# Side-chain replacements in an antibody against a CYTH domain protein

The starting design was an antibody Fv that sat across strands and neighboring helices of a bacterial CYTH domain-containing protein, held almost entirely by its heavy-chain loops.

Target: MREIEIKAHVTDGATIRVALARQGVVLSQPVTQHDVVWGAPGVDGGNDNTSPWLRIRSEKKGEDERHIFTLKRSVTNQLDSIEHETGIDDPEQMVNIINELGYVLYSDLTKTRQKAQIGDIEICLDTVEGLGDFIEAEKLVADDAEYQPVIDELWALFDEIGVSRDKEVTDGYDVLMNKRLGKE

Starting design: VH: EVQLVESGGGLVQPGRSLRLSCTASGFLFQLYGMDWVRQAPGKGLEWVAEIEKESYDYHTEYAESVKGRFTISRDDSKSIVYLQMNSLRTEDTALYYCTRGRFWKTLRNYNNAMAVWGKGTTVTVSS VL: DIQMTQSPSSVSASVGDRVTITCRASQSISSYLNWYQQKPGKAPKLLIYKASTLQSGVPSRFSGSGSGTDFTLTISSLQPEDFASYFCQQSYSYPLTFGGGTKVEME

The predicted pose of the binder on its target:
Amino acid sequence: MREIEIKAHVTDGATIRVALARQGVVLSQPVTQHDVVWGAPGVDGGNDNTSPWLRIRSEKKGEDERHIFTLKRSVTNQLDSIEHETGIDDPEQMVNIINELGYVLYSDLTKTRQKAQIGDIEICLDTVEGLGDFIEAEKLVADDAEYQPVIDELWALFDEIGVSRDKEVTDGYDVLMNKRLGKE
Amino acid sequence: EVQLVESGGGLVQPGRSLRLSCTASGFLFQLYGMDWVRQAPGKGLEWVAEIEKESYDYHTEYAESVKGRFTISRDDSKSIVYLQMNSLRTEDTALYYCTRGRFWKTLRNYNNAMAVWGKGTTVTVSS
Amino acid sequence: DIQMTQSPSSVSASVGDRVTITCRASQSISSYLNWYQQKPGKAPKLLIYKASTLQSGVPSRFSGSGSGTDFTLTISSLQPEDFASYFCQQSYSYPLTFGGGTKVEME
């Protein structure tokens, strides 16, 4: 099974929410995720660039707040990675640990996400601090499924809810934030 | 070790200006909002201003008593927060503390308790 | 602006006494209430945040309670090092505001 996804800017989130409601779509409770990501210090091995990415995620859903530490390391390629994740009670001490390991801040990004399901398509509405509003749609398909018919299906759904293809976004939020801040 | 060190206080006449600096060390300064709090001699604590981190667009907030006269700013490359104080009045006489929250905010509008304090720098506004 | 009314303004107490300090907000602040201790010539020290959570390193004789508008700091058995001023502070909305303080002094 593989995931096929599209993403677009939303210029009027209220209008999109009305359109989703007309389709009988129920959005989940908002979840806010504040992600701080570190990369390994500049290891000049070149040939040994398998150092993990470290993330502290502070997640809030209603009044519930939790902190999650994630280590992710590619082994041979993006599909062959090690991921370890655990809740943490003292995120400030985790920051101190990461700093003592010499890791370098990579990104700092906060988003609030609501999810919905339309058939076998998952919709995500994101408000990203400093970047604005986005919508994503994804579908899980068979490994041998043709790519373009699925993409056309996802964009047809977006068209029905008033999301134009000319608003397409192909960059991740970290990349978009770095462009906004002039950090490339 | 987390430290905040204020400087730039002194004796000034009413109507003059002064710029305070707070140098931070021992933590990732760019991830934290920063505040100024003052305490007049023999009096209680008064919050003065706050500046957010870059990912929150450096948003600022001010106490009504200083709005329009004081400007908070920061330089992340130097780990310094500033307070530019213009049109000083005798009631601005106080010990000025630089503060940081317990931890970074999970939500932009969710305020932290002030867990880290400098020793303060004294501003005296007198004729 | 949310006014924080703190009482009493001072209290005389002896070592071993139970001391109770109250703080009232002019409108609901949920649980966004913090407590600070300040000794003469020193910067304030955070004791309790979110109304009832002890800051790391703070002795368990300190406790906080309340939500909405009415909050209490309790020192269950006063120690010599607890003679100080105590301030509440709301972190619910801007401007952030402090109570007027309570001086706990030796009888």
């Amino acid at each position: 099974m593989r995931e096929i996804e599209i993403k677009a800017h939303v210029t009027d989130g209220a209008t999109i929410r009305v359109a989703l409601a007309r389709q009988g779509v129920v959005l989940s409770q908002p979840v806010t995720q504040h992600d701080v990501v570190w990369g390994a210090p500049g290891v000049d091995g070149g040939n040994d660039n398998t150092s993990p990415w470290l993330r502290i995620r502070s997640e809030k859903k209603g009044e519930d707040e939790r902190h999650i530490f994630t280590l992710k390391r590619s082994v041979t390629n993006q599909l062959d990675s090690i991921e370890h994740e655990t809740g943490i009670d003292d995120p400030e001490q985790m920051v101190n640990i990461i700093n003592e390991l010499g890791y370098v801040l990579y990104s700092d990004l906060t988003k609030t996400r609501q999810k919905a399901q339309i058939g076998d398509i998952e919709i995500c509405l994101d408000t990203v601090e400093g970047l604005g509003d986005f919508i994503e749609a994804e579908k899980l398909v068979a490994d041998d499924a043709e790519y373009q018919p699925v993409i056309d299906e996802l964009w047809a759904l977006f068209d029905e809810i008033g999301v134009s293809r000319d608003k397409e976004v192909t960059d991740g939020y970290d990349v978009l934030m770095n462009k906004r801040l002039g950090k490339e | 070790e987390v430290q905040l060190v204020e400087s730039g206080g002194g004796l000034v006449q009413p109507g003059r200006s002064l710029r305070l600096s707070c140098t931070a060390s021992g933590f990732l300064f760019q991830l934290y909002g920063m505040d100024w709090v003052r305490q007049a001699p023999g009096k209680g604590l008064e919050w003065v201003a706050e500046i957010e981190k870059e990912s929150y667009d450096y948003h600022t907030e001010y106490a009504e008593s200083v709005k329009g006269r004081f400007t908070i700013s920061r330089d992340d490359s130097k780990s310094i927060v500033y307070l530019q104080m213009n049109s000083l009045r005798t009631e601005d006489t106080a010990l000025y503390y630089c503060t940081r929250g317990r931890f970074w905010k999970t939500l932009r509008n969710y305020n932290n308790a002030m867990a880290v304090w400098g020793k303060g720098t004294t501003v005296t506004v007198s004729s | 602006d949310i006014q924080m009314t703190q009482s009493p303004s001072s209290v005389s107490a002896s070592v071993g006494d139970r001391v109770t300090i109250t703080c009232r907000a002019s409108q609901s602040i949920s649980s966004y209430l913090n407590w600070y201790q300040q000794k003469p010539g020193k910067a304030p020290k955070l004791l309790i945040y979110k109304a009832s959570t002890l800051q790391s390193g703070v002795p368990s004789r300190f406790s906080g309670s309340g939500s909405g508008t009415d909050f209490t700091l309790t020192i269950s058995s006063l120690q010599p090092e607890d003679f100080a001023s105590y301030f509440c502070q709301q972190s619910y909305s801007y401007p952030l505001t402090f109570g007027g303080g309570t001086k706990v002094e030796m009888e």

All structures and outcomes here were predictions, with no binding experiments behind them. Antibody residues are marked HC (heavy chain) or LC (light chain) and numbered sequentially along each chain; unmarked residues belong to the target.

In CDR-H3, HC Phe103 and HC Trp104 covered a largely nonpolar patch that included target Val36, Pro91 and Val95. CDR-H1 lay alongside, against Trp38 and Leu105. Salt bridges joined HC Lys53 to Asp108, HC Glu54 to Lys183, HC Arg100 to Glu92 and HC Arg108 to Glu129.

## 1. HC Ser55Tyr/Phe103Gln/Arg108Lys

HC Ser55 had hydrogen-bonded to Asp108, HC Phe103 had rested against His67, Pro91, Glu92 and Val95, and HC Arg108 had paired with Glu129. The mutant was computed to be strongly unfavorable, so the starting design remained the running best. No reliable pose emerged. Exchanging a packed ring for an amide and crowding a serine site were both plausible costs.

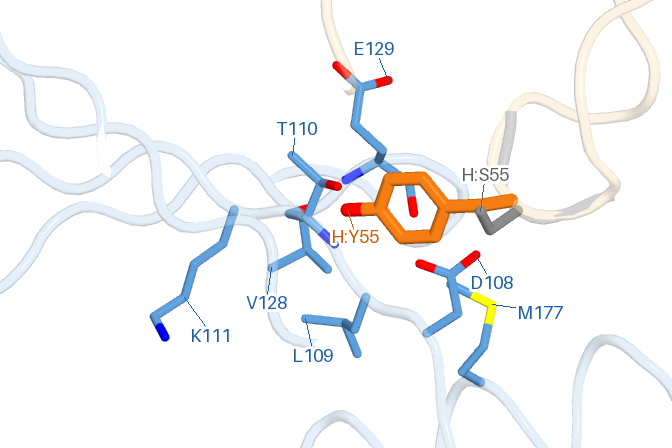
HC Ser55Tyr overlaid on the earlier pose near Asp108 and Thr110, with the old side chain gray, the new one orange and target residues blue. These views use one predicted model apiece and draw its polar contacts as dashes; a bond that most other predictions lack is treated as absent in the text.

## 2. HC Phe103Trp/Lys105Ile

HC Phe103 had occupied the patch by Pro91 and Val95, while HC Lys105 had bonded to His34 through its backbone. Predicted affinity increased, and this mutant became the running best.

The pose shifted. HC Trp103 covered His34, Val36, Pro91, Glu92 and Val95, with a hydrogen bond to Ser58 and a backbone bond to Glu92. HC Ile105 lay against Ser58, Lys60 and Glu65, and HC Trp104 left Val36. An indole offers both a broader surface and a hydrogen-bond donor, which probably suited this site, although either replacement could have contributed.

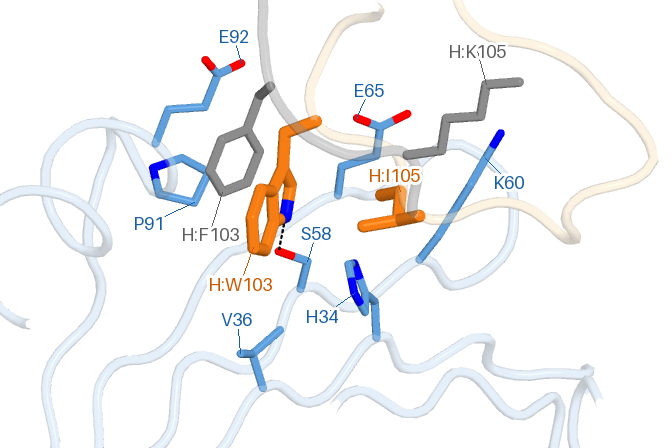
HC Phe103Trp/Lys105Ile among target His34, Val36, Ser58, Lys60 and Glu92.

## 3. HC Leu28Gly/Arg102Phe/Leu107Val

HC Leu28 had touched Val95, HC Arg102 had grazed Glu92, and HC Leu107 had leaned on Glu129. This mutant was far inferior by the score and could not be placed with confidence. Glycine and valine both offer less surface than leucine, so lost packing was a possible cause.

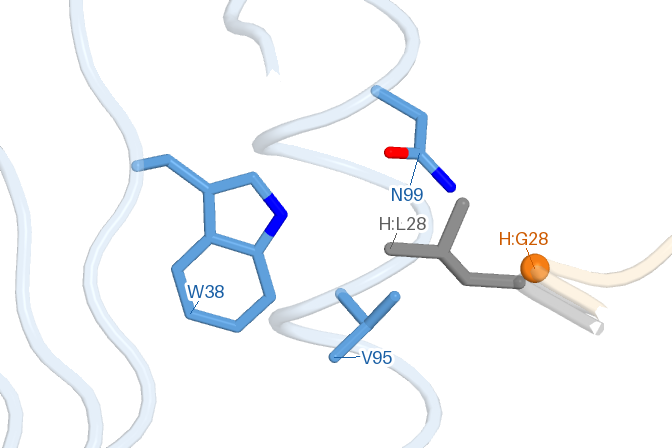
HC Leu28Gly beside target Trp38, Val95 and Asn99.

## 4. HC Ser55Leu/Tyr56Lys/Arg108Tyr

HC Ser55 had bonded to Asp108, while HC Tyr56 and, marginally, HC Arg108 had contacted Glu129. Predicted affinity decreased sharply, leaving the new contacts uncertain. As in mutant 1, a bulky residue replaced the serine, suggesting that the site preferred a small hydroxyl group. Neither mutant tested that alone.

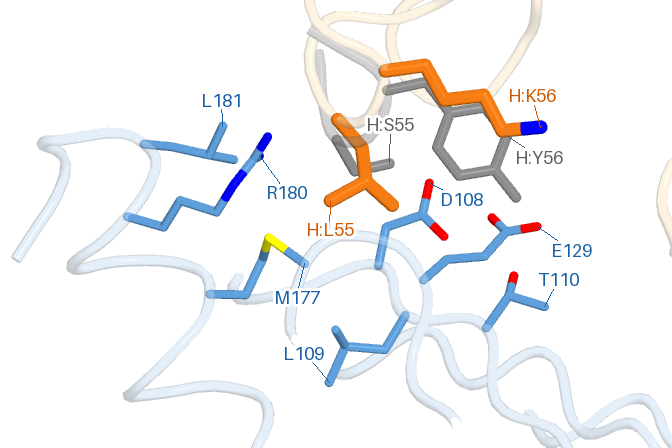
HC Ser55Leu/Tyr56Lys near target Asp108, Thr110, Glu129 and Arg180.

## 5. HC Leu28Lys/Glu54Ala

HC Leu28 had met Val95, and HC Glu54 had lain against Leu181 while pairing with Lys183. The combination was computed to be highly unfavorable, with no dependable binding geometry. It removed a salt-bridge partner and brought charge to a nonpolar contact, either of which might have explained the loss.

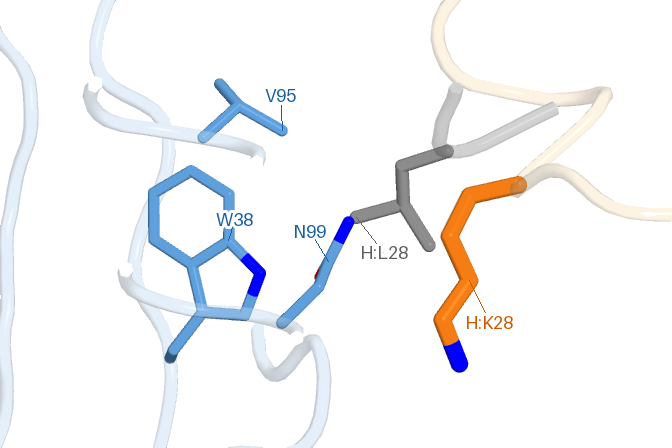
HC Leu28Lys with target Trp38, Val95 and Asn99.

## 6. HC Leu31Lys/Ile105Phe/Thr106Val

HC Leu31 had nestled among Val36, Val95, Leu105 and Asp108. HC Ile105 had contacted Ser58, Lys60 and Glu65, and HC Thr106 had brushed Thr32 and Thr110. By the score, the mutant was far inferior to the running best, and its pose was unresolved. Burying lysine among aliphatic side chains may have cost more than the nearby aspartate could repay.

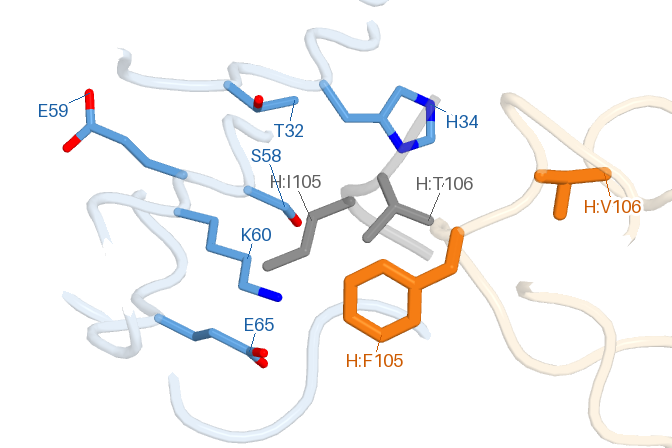
HC Ile105Phe/Thr106Val overlaid on the earlier pose near target Thr32, Ser58, Lys60 and Glu65.

## 7. HC Leu31Gln/Tyr56Phe/Ile105Thr

HC Leu31 had filled the site by Val36, HC Tyr56 had rested on Glu129, and HC Ile105 had lain by Ser58, Lys60 and Glu65. A large decrease in predicted affinity followed. No trustworthy pose was available, but making two aliphatic contacts polar plausibly weakened the packing.

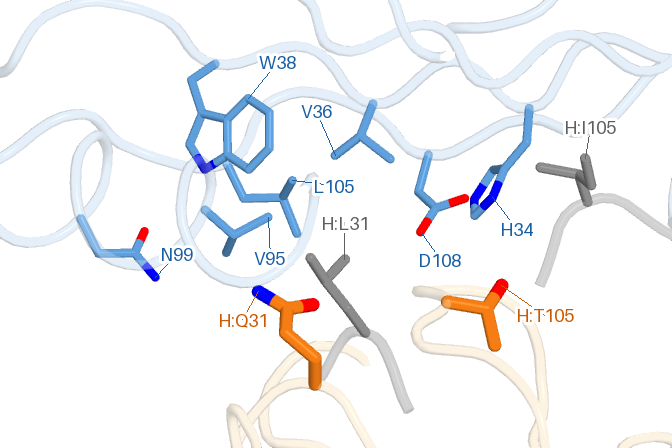
HC Leu31Gln/Ile105Thr with target His34, Val36, Val95 and Leu105.

## 8. HC Trp103Asn/Trp104Ser/Ile105Arg

HC Trp103 had spanned the patch between His34 and Val95, HC Trp104 had made a backbone bond to His34, and HC Ile105 had packed beside Lys60. Replacing all three was computed to be very unfavorable and gave no convincing complex. Losing both indoles probably stripped CDR-H3 of much of its packing surface.

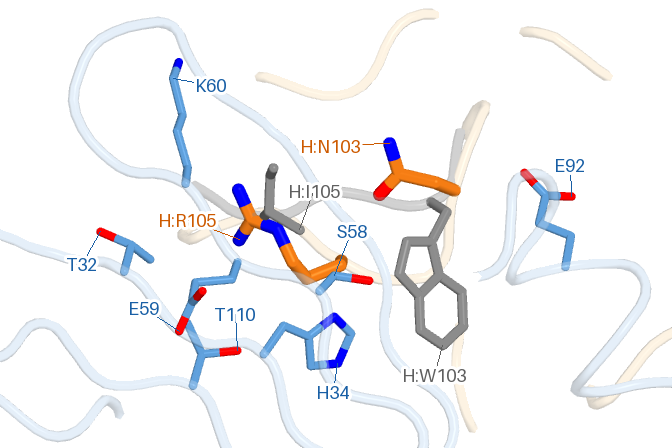
HC Trp103Asn/Ile105Arg overlaid on the earlier pose near target His34, Ser58, Lys60 and Glu92.

## 9. HC Gln30Tyr/Leu31Trp/Ile105Gln

HC Gln30 and HC Leu31 had shared target Leu105, while HC Ile105 had faced Ser58, Lys60 and Glu65. The mutant was markedly inferior by the score, and its placement was uncertain. Tryptophan may have been too large for the leucine site despite being hydrophobic, though the accompanying replacements clouded that reading.

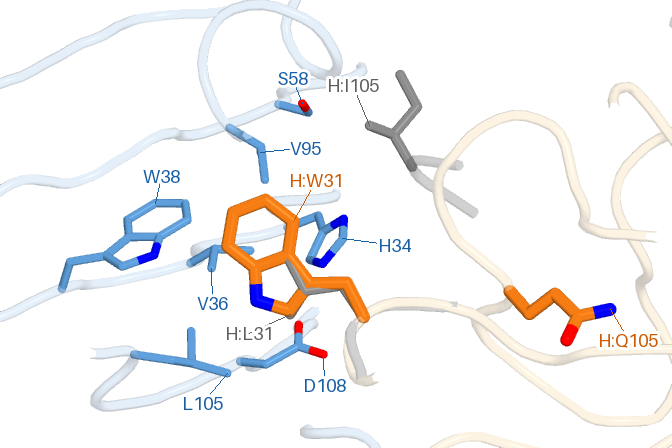
HC Leu31Trp/Ile105Gln overlaid on the earlier pose near target Val36, Ser58, Val95 and Leu105.

## 10. HC Leu31Asn/Glu54Arg

HC Leu31 had contacted the cluster of Val36, Val95 and Leu105, and HC Glu54 had paired with Lys183. Predicted affinity decreased greatly, and no firm pose was found. Arginine would have turned an attraction to Lys183 into repulsion, while asparagine probably matched the nonpolar cluster poorly.

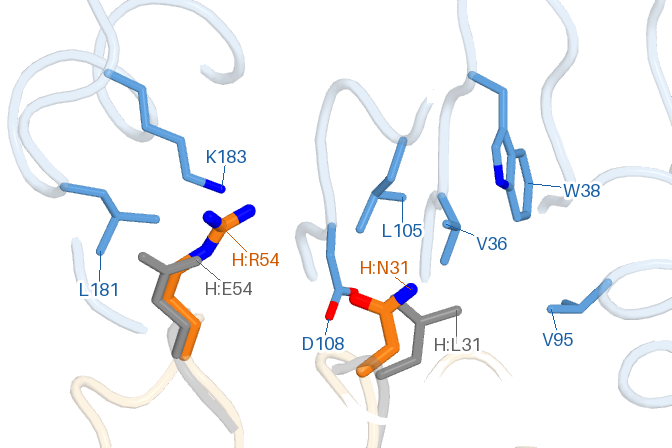
HC Leu31Asn/Glu54Arg overlaid on the earlier pose near target Val36, Val95, Leu181 and Lys183.

## 11. HC Leu28Met/Tyr32Phe/Thr106Ser

HC Leu28 had touched Val95. HC Tyr32 had only skimmed Glu92, as HC Thr106 had Thr32 and Thr110. These conservative replacements were computed to be favorable and were carried into the new running best.

HC Met28 reached Trp38 and Leu105 as well as Val95, HC Phe32 settled against Glu92, and HC Ser106 grazed Thr110. LC Lys50 also gained a salt bridge to Glu63. Closer CDR-H1 packing, helped by methionine's flexibility, was a likely explanation, but no replacement was isolated.

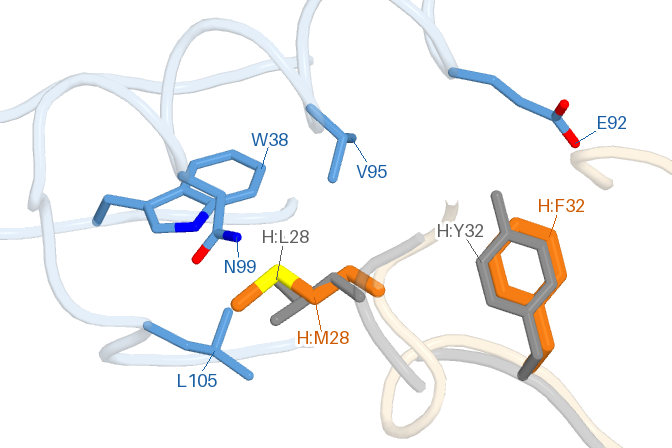
HC Leu28Met/Tyr32Phe beside target Trp38, Glu92, Val95 and Leu105.

## 12. HC Arg102Asp with LC Tyr32Lys

HC Arg102 had scarcely reached Glu92, and LC Tyr32 had made no lasting target contact. Predicted affinity was essentially unchanged, so mutant 11 remained the running best. Neither new side chain engaged the target steadily, which may have explained the tolerance. Nearby, HC Trp104 traded its backbone bond to His34 for packing against Ser58 and Glu59.

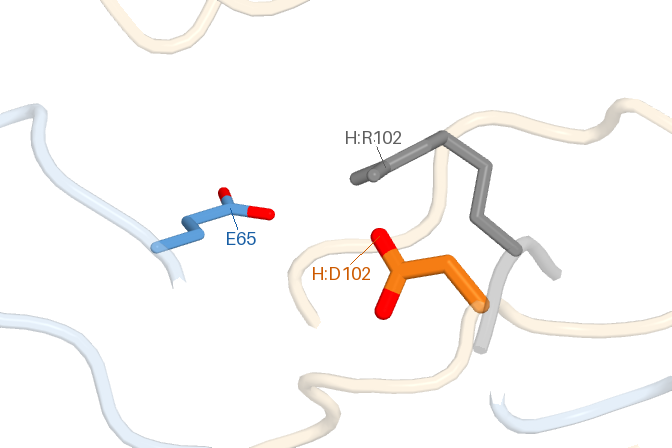
HC Arg102Asp shown with target Glu65.

## 13. HC Lys53His/Trp103Ile/Leu107Tyr

HC Lys53 had bonded to His34 and paired with Asp108, HC Trp103 had covered the central patch, and HC Leu107 had touched Thr110 and Glu129. The mutant was computed to be strongly unfavorable and lacked a reliable pose. Mostly neutral histidine probably could not sustain the salt bridge, and isoleucine offered neither the indole's breadth nor its hydrogen bond.

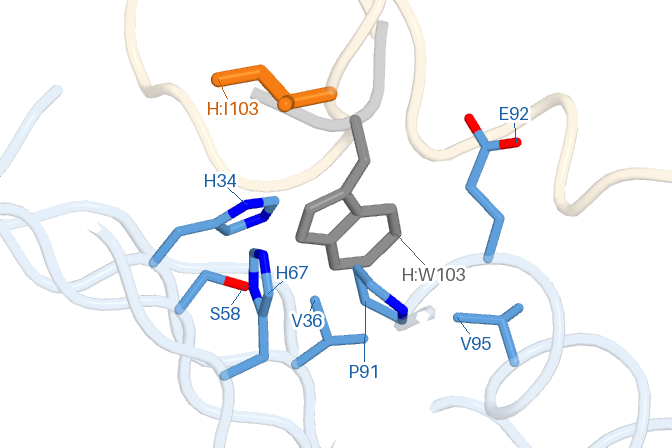
HC Trp103Ile overlaid on the earlier pose among target His34, Val36, Ser58, Pro91 and Val95.

## 14. HC Asp57Met/Trp103Ser/Arg108Val

HC Asp57 had formed a salt bridge with Arg180, HC Trp103 had filled the central patch, and HC Arg108 had brushed Thr127 and Glu129. This mutant was inferior by the score and was not kept.

In a shifted pose, HC Met57 lay against Arg180 and Leu181, HC Ser103 bonded to Glu92, and HC Val108 met Lys60. HC Trp104 moved onto His34, Val36 and Ile56, perhaps partly standing in for the missing indole. However, HC Leu31 lost Val36 and Asp108, and HC Phe32 lost Glu92, which probably added to the cost of the broken salt bridge.

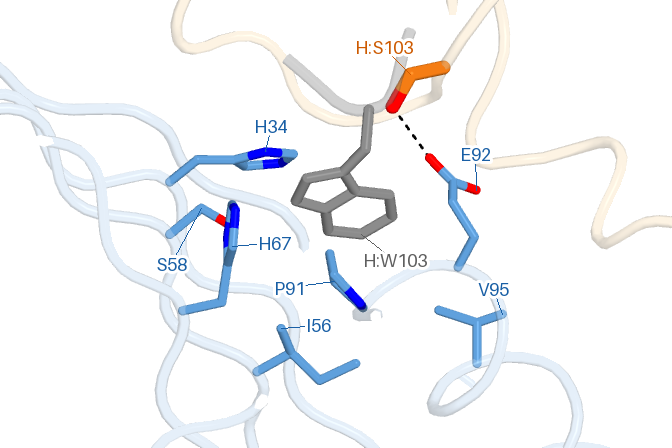
HC Trp103Ser among target His34, Ile56, Ser58, Glu92 and Val95.

## 15. HC Arg102Asp/Ala113Asn with LC Tyr92Asp

HC Arg102 had lightly touched Glu92, while HC Ala113 and LC Tyr92 had no stable target partners. Predicted affinity increased, making this the running best.

None of the new residues held a steady target contact. HC Trp103 gained hydrogen bonds to His34 as HC Lys53 and HC Trp104 lost theirs, and HC Trp104 took over Thr32 from HC Ile105. These exchanges did not clearly explain the gain, and HC Arg102Asp had brought no evident benefit as part of mutant 12.

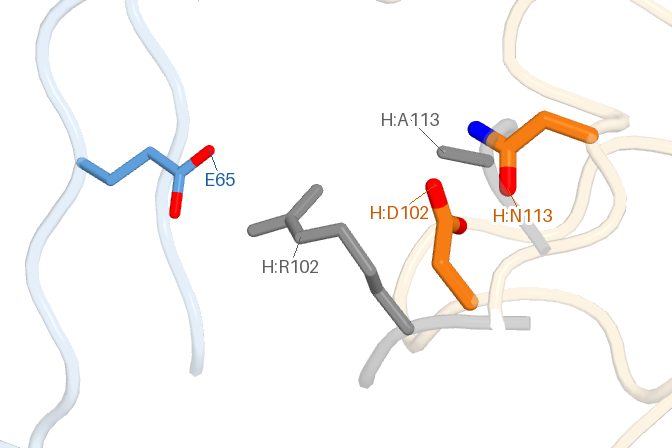
HC Arg102Asp/Ala113Asn shown with target Glu65.

## 16. HC Trp104Pro with LC Tyr94Leu

HC Trp104 had spread over Thr32, His34, Ser58, Glu59 and Lys60 and bonded to Glu65, whereas LC Tyr94 had no persistent contact. The mutant was about equal by the score, and the running best stood.

HC Pro104 packed against His34 and bonded to it through the backbone. HC Ile105 gained Glu65 and His67, possibly offsetting the missing ring and lost hydrogen bonds such as that from HC Ser55 to Asp108. Extensive contact had not made this tryptophan indispensable.

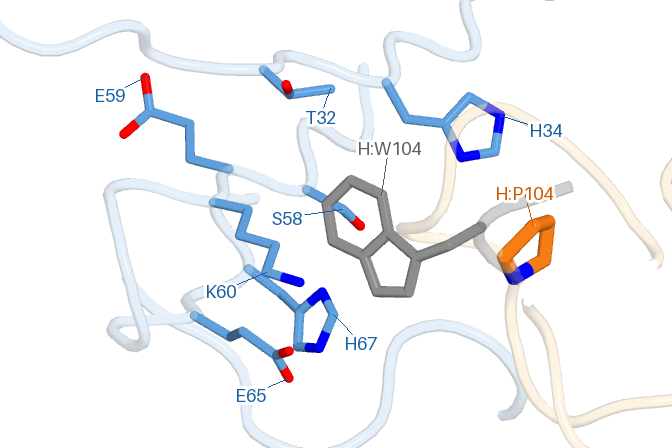
HC Trp104Pro beside target Thr32, His34, Ser58, Lys60 and Glu65.

## 17. HC Asn109Asp/Tyr110Asp/Ala115Lys

None of the original residues had engaged the target consistently. The replacements were computed to be neutral and were not carried forward. Only HC Asp109 reached the target, grazing Lys60, which also came close to the like charge of LC Lys50. HC Trp103 lost its bonds to His34. The peripheral location of the replacements probably limited their effect.

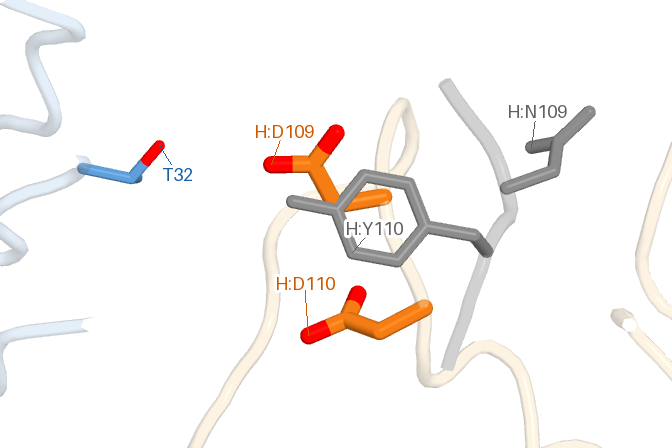
HC Asn109Asp/Tyr110Asp near target Thr32, with the earlier binder overlaid on the new pose.

## The overall best and what this target wants

Mutant 15 was the overall best, combining HC Leu28Met/Tyr32Phe/Arg102Asp/Phe103Trp/Lys105Ile/Thr106Ser/Ala113Asn with LC Tyr92Asp. It was far superior to the starting design by the score, although its interface was predicted with only moderate confidence.

Final design: VH: EVQLVESGGGLVQPGRSLRLSCTASGFMFQLFGMDWVRQAPGKGLEWVAEIEKESYDYHTEYAESVKGRFTISRDDSKSIVYLQMNSLRTEDTALYYCTRGDWWISLRNYNNNMAVWGKGTTVTVSS VL: DIQMTQSPSSVSASVGDRVTITCRASQSISSYLNWYQQKPGKAPKLLIYKASTLQSGVPSRFSGSGSGTDFTLTISSLQPEDFASYFCQQSDSYPLTFGGGTKVEME

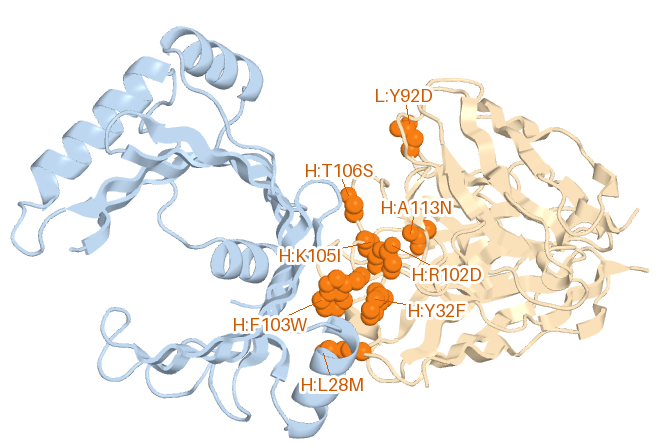
The whole final complex, with the target pale blue, the binder pale orange and side chains that differ from the start as orange spheres.

The predictions favored a hydrophobic center bordered by matched polar groups, though every preference was inferred from grouped replacements. HC 103 was best served by a large aromatic, with tryptophan covering Val36, Pro91 and Val95 while bonding to Ser58. Beside it, the favored CDR-H1 placed medium-sized nonpolar side chains, HC Met28 and HC Leu31, against Val95 and Leu105, with HC Phe32 on Glu92.

Around that center, the predictions favored positive charges at HC 53 and HC 100 for Asp108 and Glu92, negative charges at HC 54 and HC 57 for Lys183 and Arg180, and a small serine at HC 55. HC Tyr56 and HC Leu107 supplied packing against Glu129. HC 104 tolerated proline, and several peripheral positions accepted changes of charge.

The combinations to avoid, by these predictions, removed the aromatic at HC 103, put polar or oversized residues at HC 31, placed glycine or lysine at HC 28, enlarged HC 55, or disrupted the CDR-H2 salt bridges.